The target is the lactose/cellobiose-specific IIA subunit of a sugar phosphotransferase system (PTS) from Coriobacteriaceae. The site runs mainly along one helix and the loop before it, mixing hydrophobic patches with serines and charged side chains.

Target sequence: MEMMTMSSDVQMDETQIACFSIISYVGEAKSCYMEALRAARKGEFDQARTLVEQGSAHFAEGHQAHGTLITREAATGDVPTSLLLMHAEAQLMDAESCKTYTVEFIELHEELTALRKGMAAA

The starting design is an 89-residue minibinder: NNSEKEAAAGAGAELDTLSIVMRYFLSQAKKELAAPDDPDSPEAIAEKELFKGIARRFLRFAERMIKLFPLPEEDYRGVEEGLREFIAQ

The two are predicted to dock like this:
Amino acid sequence: MEMMTMSSDVQMDETQIACFSIISYVGEAKSCYMEALRAARKGEFDQARTLVEQGSAHFAEGHQAHGTLITREAATGDVPTSLLLMHAEAQLMDAESCKTYTVEFIELHEELTALRKGMAAA
Amino acid sequence: NNSEKEAAAGAGAELDTLSIVMRYFLSQAKKELAAPDDPDSPEAIAEKELFKGIARRFLRFAERMIKLFPLPEEDYRGVEEGLREFIAQ
Repeated sequence: MEMMTMSSDVQMDETQIACFSIISYVGEAKSCYMEALRAARKGEFDQARTLVEQGSAHFAEGHQAHGTLITREAATGDVPTSLLLMHAEAQLMDAESCKTYTVEFIELHEELTALRKGMAAA
Repeated sequence: NNSEKEAAAGAGAELDTLSIVMRYFLSQAKKELAAPDDPDSPEAIAEKELFKGIARRFLRFAERMIKLFPLPEEDYRGVEEGLREFIAQ
């Protein structure tokens, strides 16, 4: 007879903590990247790049937290699937894409600003 | 314009989902911190700071999204207050 002891455990396991860490780190990273785009639209390119650097630092922390899950799965195969984990995975990928596009758009805005200044000087 | 309206709608939908995740986090974190065997142990202190770090990042994300995409802050006030109270402990 199997023991049906259902622990009323309220403890977060290491996987849940990693998921919340990932989501919070990469969420903060995404908000930095979005703010960087707003700065670039205003021609504030130094501030835009500073915000990308800040976001990238947050993203690196989220990526490191994700690495602990990959390492544990590789070692044990024991990382349970959950909706929270799938959400964390999606958010990590979303933040990486957001960074890539933000950097490209900052460069584009800077180029357009230079072109407009060149046309005005002529 | 339409692209700004679409960006705000997407940000609103994302923050709505995030609010559910933040409430889930708060529920679990409060239960975890309510019953440590030794609340002064290095392990308990480190766990509390880890959870406060998560809460601070969630709060900063929410505040930025509301500001960048003018979202109705009243829709998120409850979870923001919960995060602030948790951080203040």

All structures and effects on binding described here come from computation rather than measurement, so they may be mistaken.

Two binder helices form the interface. On the first, V21, Y24 and F25 gather around target F20, while Q28, K31 and E32 meet target residues V10 to M12. The second follows the target helix, from binder F51 against target M12 and I17 to binder M65, L68 and F69 around target M34. Each mutant is compared with the parent sequence, meaning the best design so far.

The change E32->L, in the binder's first helix, is predicted to be neutral. Glutamate rests against target Q11 and hydrogen bonds to the backbone of target M12, whereas leucine only grazes target V10. Binder Q28 also loses its contact with M12, so these loop contacts appear to contribute little.

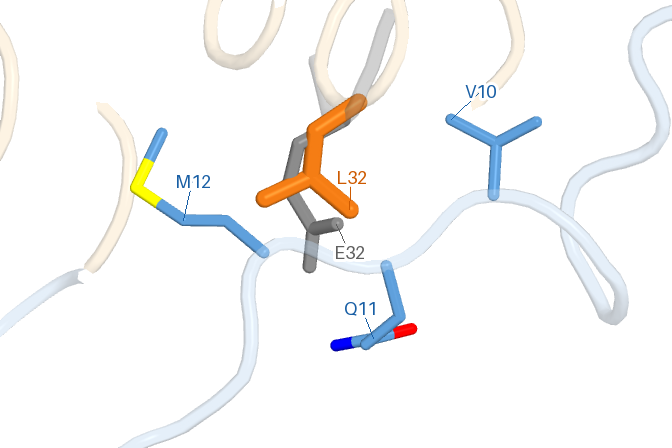
E32->L near target V10, Q11 and M12, with the old side chain in gray, the new one in orange and target residues in blue. Throughout, dashed lines are the polar contacts of just the one model drawn; a bond that most other predictions lack is treated as absent in the text.

With A29->F, on the same helix, predicted affinity stays about the same. Alanine hardly reaches target M12, while phenylalanine lies against target I17 and F20, and binder F58 also gains F20. Binder Q28 and E32 lose their loop contacts, and the added bulk brings no net advantage.

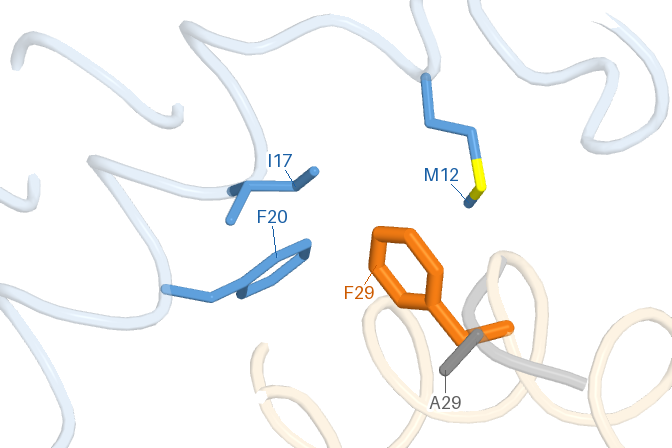
A29->F beside target M12, I17 and F20.

In the second helix, F58->L is predicted to be deleterious. The ring contacts target I23 and S24, and leucine keeps only S24. Farther along, binder M65 and F69 lose target M34, and binder L68 loses target E35, so the cost may partly arise away from the changed residue.

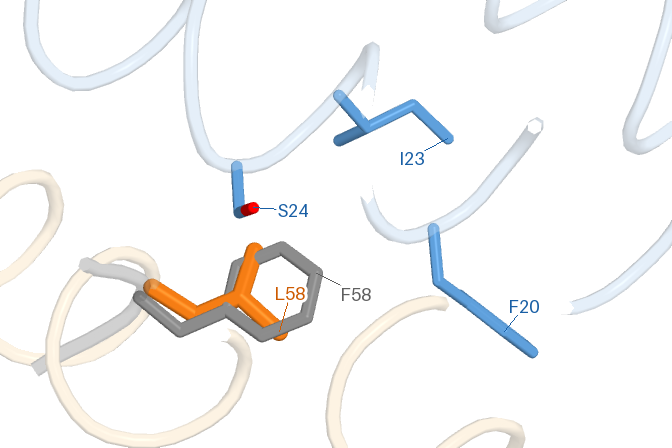
F58->L with target F20, I23 and S24.

For L68->Y, predicted affinity decreases. Both side chains touch target M34, E35 and R38, but the mutant trades a backbone hydrogen bond to R38 for a hydrogen bond to E35. Elsewhere, the salt bridge from binder E14 to target K30 disappears, as does the hydrogen bond from binder R57 to target Y25. The larger ring may shift how the binder sits.

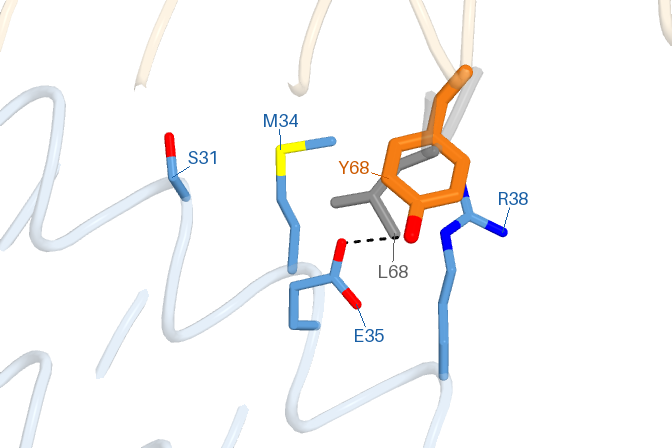
L68->Y among target S31, M34, E35 and R38.

The change E47->R, in the second helix, is predicted to be beneficial. Glutamate has no stable contact with the target, while arginine forms a salt bridge with target E14 and a hydrogen bond to the backbone of target M12. A long, positive side chain plausibly suits both the carboxylate and a backbone carbonyl. This mutant becomes the parent sequence.

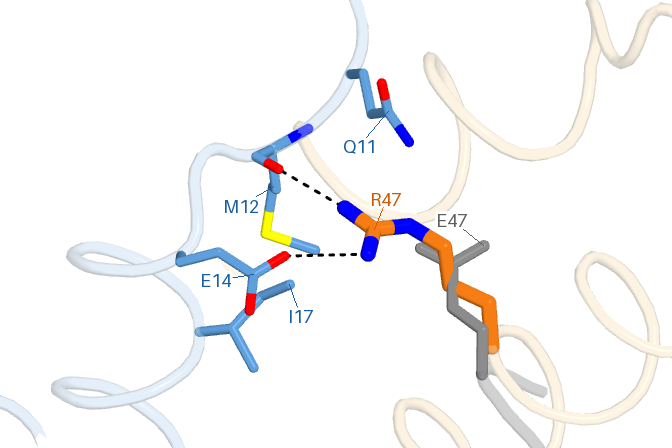
E47->R near target Q11, M12, E14 and I17.

L68->P is predicted to be strongly deleterious. Leucine's contacts with target M34 and E35 and its backbone hydrogen bond to target R38 give way to simple contact with R38. The salt bridge to target K30 is also lost. Proline lacks an amide hydrogen and restricts the backbone, so it probably distorts this end of the helix.

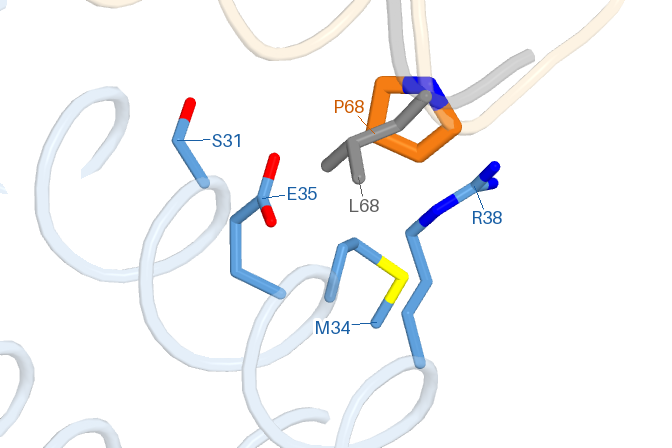
L68->P with target S31, M34, E35 and R38.

With R64->Q, predicted affinity decreases. Arginine hydrogen bonds to target S31 and forms a salt bridge with target E35. Glutamine still touches S31 but makes neither bond, and binder F61 loses its own contact with S31. A shorter, uncharged polar group seems a poor substitute here.

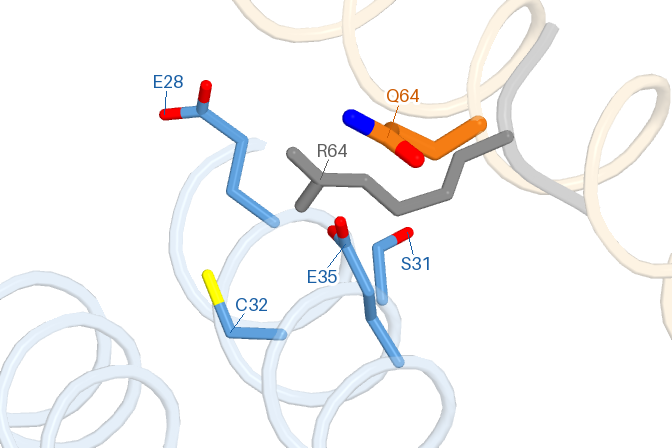
R64->Q beside target E28, S31, C32 and E35.

The mutant F58->N is predicted to be neutral. In the current parent sequence the ring touches target F20, I23 and S24, and asparagine retains only S24. Leucine kept that same contact yet fared worse, although in the starting background. The local contacts do not explain the difference, but an aromatic ring does not appear essential here.

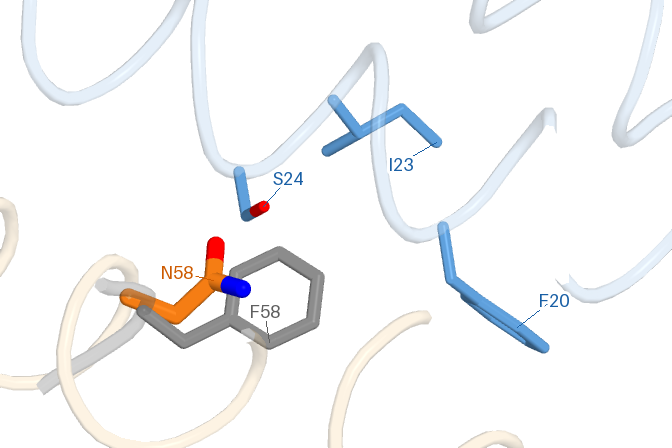
F58->N with target F20, I23 and S24.

L68->Q decreases predicted affinity. Glutamine makes hydrogen bonds to target S31 and E35 and stays against E35, but gives up leucine's contact with target M34 and the backbone hydrogen bond to target R38. New polar bonds apparently do not make up for leucine's fit beside the methionine.

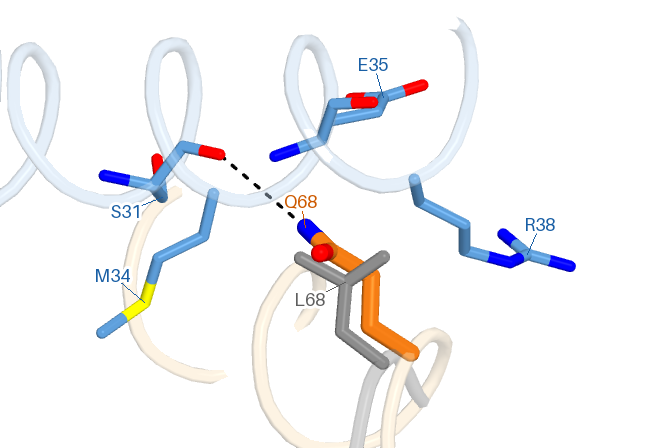
L68->Q among target S31, M34, E35 and R38.

Back on the first helix, Y24->E leaves predicted affinity essentially unchanged. Tyrosine hydrogen bonds to target Q16 and lies against target F20 and L84, whereas glutamate merely brushes F20. The contacts do not show why this loss is tolerated. A residue can look well engaged and still matter little to the prediction.

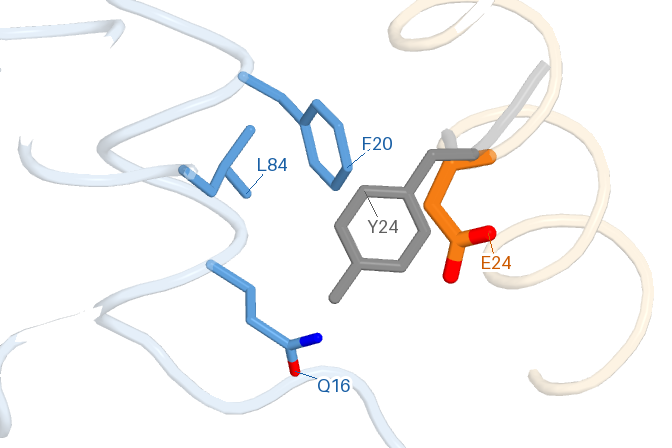
Y24->E near target Q16, F20 and L84.

The change F69->L is predicted to be deleterious. Both residues contact target M34, so no lost partner accounts for the result. One possibility is that a broad aromatic ring covers the methionine better than a smaller, branched side chain does.

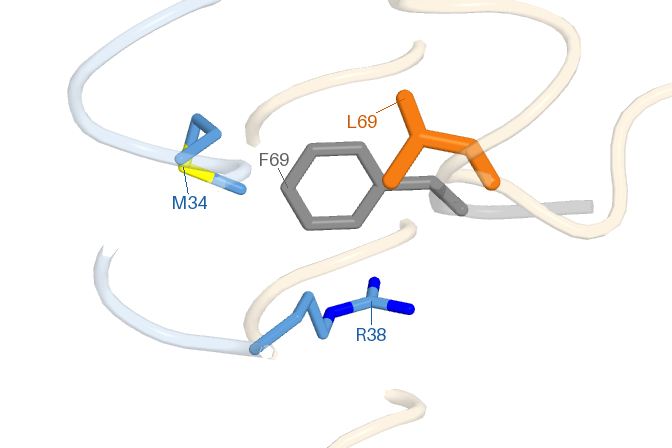
F69->L beside target M34 and R38.

With R47->L, predicted affinity decreases sharply. Leucine can form neither the salt bridge to target E14 nor the side-chain hydrogen bond to the backbone of target M12, and it only skims target I17. This suggests that arginine's advantage over glutamate comes from its own interactions, beyond simply removing a negative charge.

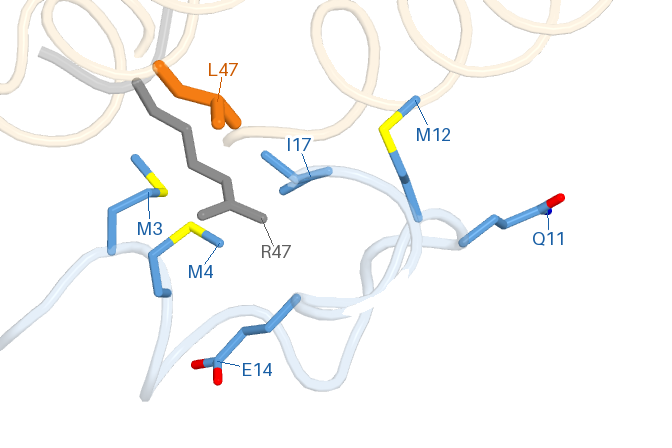
R47->L with target residues including Q11, M12, E14 and I17.

A29->G is predicted to be neutral. Alanine and glycine both make only marginal contact with target M12. Since phenylalanine also makes little difference, this position seems indifferent to side-chain size over a wide range.

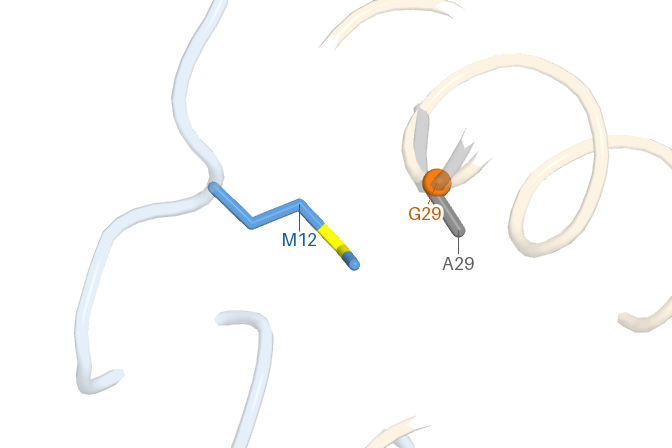
A29->G next to target M12.

For L18->M, in the first helix, predicted affinity increases. Leucine scarcely reaches target I23, while methionine settles against it. The longer, flexible side chain probably closes a gap at this hydrophobic patch. The change is carried forward, so the parent sequence now has both M18 and R47.

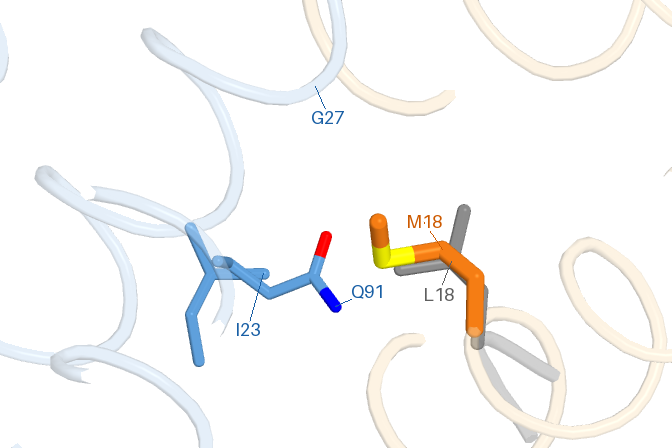
L18->M near target I23, G27 and Q91.

R64->W is predicted to be strongly deleterious. Tryptophan spreads over target S31, M34, E35 and R38, but loses arginine's hydrogen bond to S31, its salt bridge with E35 and its contact with target C32. Binder F61 and L68 lose contacts nearby as well. As with glutamine, the missing polar bonds are a likely cause, perhaps compounded here by crowding.

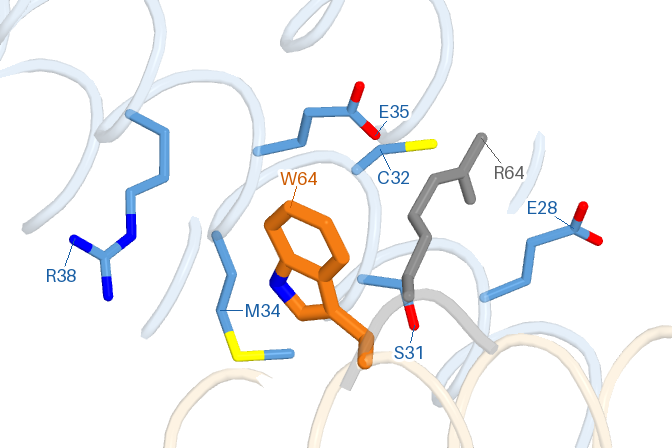
R64->W among target S31, C32, M34, E35 and R38.

With F69->D, predicted affinity decreases. Phenylalanine rests on target M34, whereas aspartate makes no lasting contact with the target, and the salt bridge from binder E14 to target K30 is lost too. Together with the leucine mutant, this suggests a preference for a large hydrophobic ring beside M34.

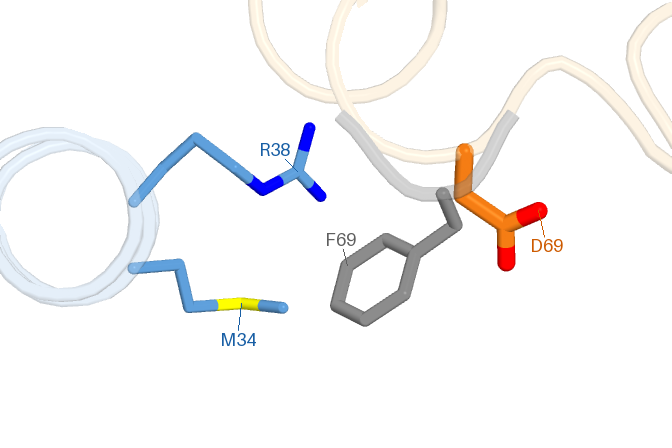
F69->D beside target M34 and R38.

The best design overall is L18->M/E47->R, which ranks far above the starting design and has a confidently predicted interface.

Its sequence is: NNSEKEAAAGAGAELDTMSIVMRYFLSQAKKELAAPDDPDSPEAIARKELFKGIARRFLRFAERMIKLFPLPEEDYRGVEEGLREFIAQ

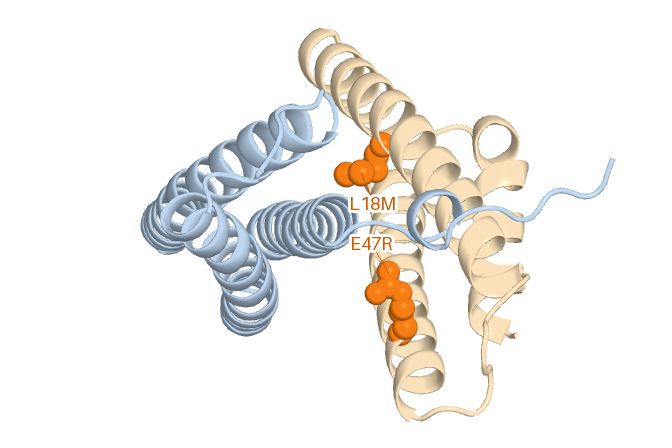
The final complex, with the target in pale blue, the binder in pale orange and the side chains of L18->M/E47->R as orange spheres.

Against this target, the predictions favor a binder whose second helix pairs arginines with target glutamates. Binder R47 reaches target E14 and the M12 backbone, and binder R64 engages target S31 and E35. They also favor well-fitted hydrophobic side chains: methionine at binder position 18 against target I23, and leucine at 68 and phenylalanine at 69 around target M34.

Binder positions 24, 29 and 32 tolerate the changes tried, while position 58 gives mixed results. Other contacts, such as those of binder V21, F25 and I54 with target F20, persist in the final model, but their importance is untested.

The predictions argue against replacing either of those arginines with an uncharged side chain, especially a hydrophobic one, and against trading the ring at binder position 69 for leucine or aspartate. At position 68, they disfavor tyrosine, glutamine and, above all, proline.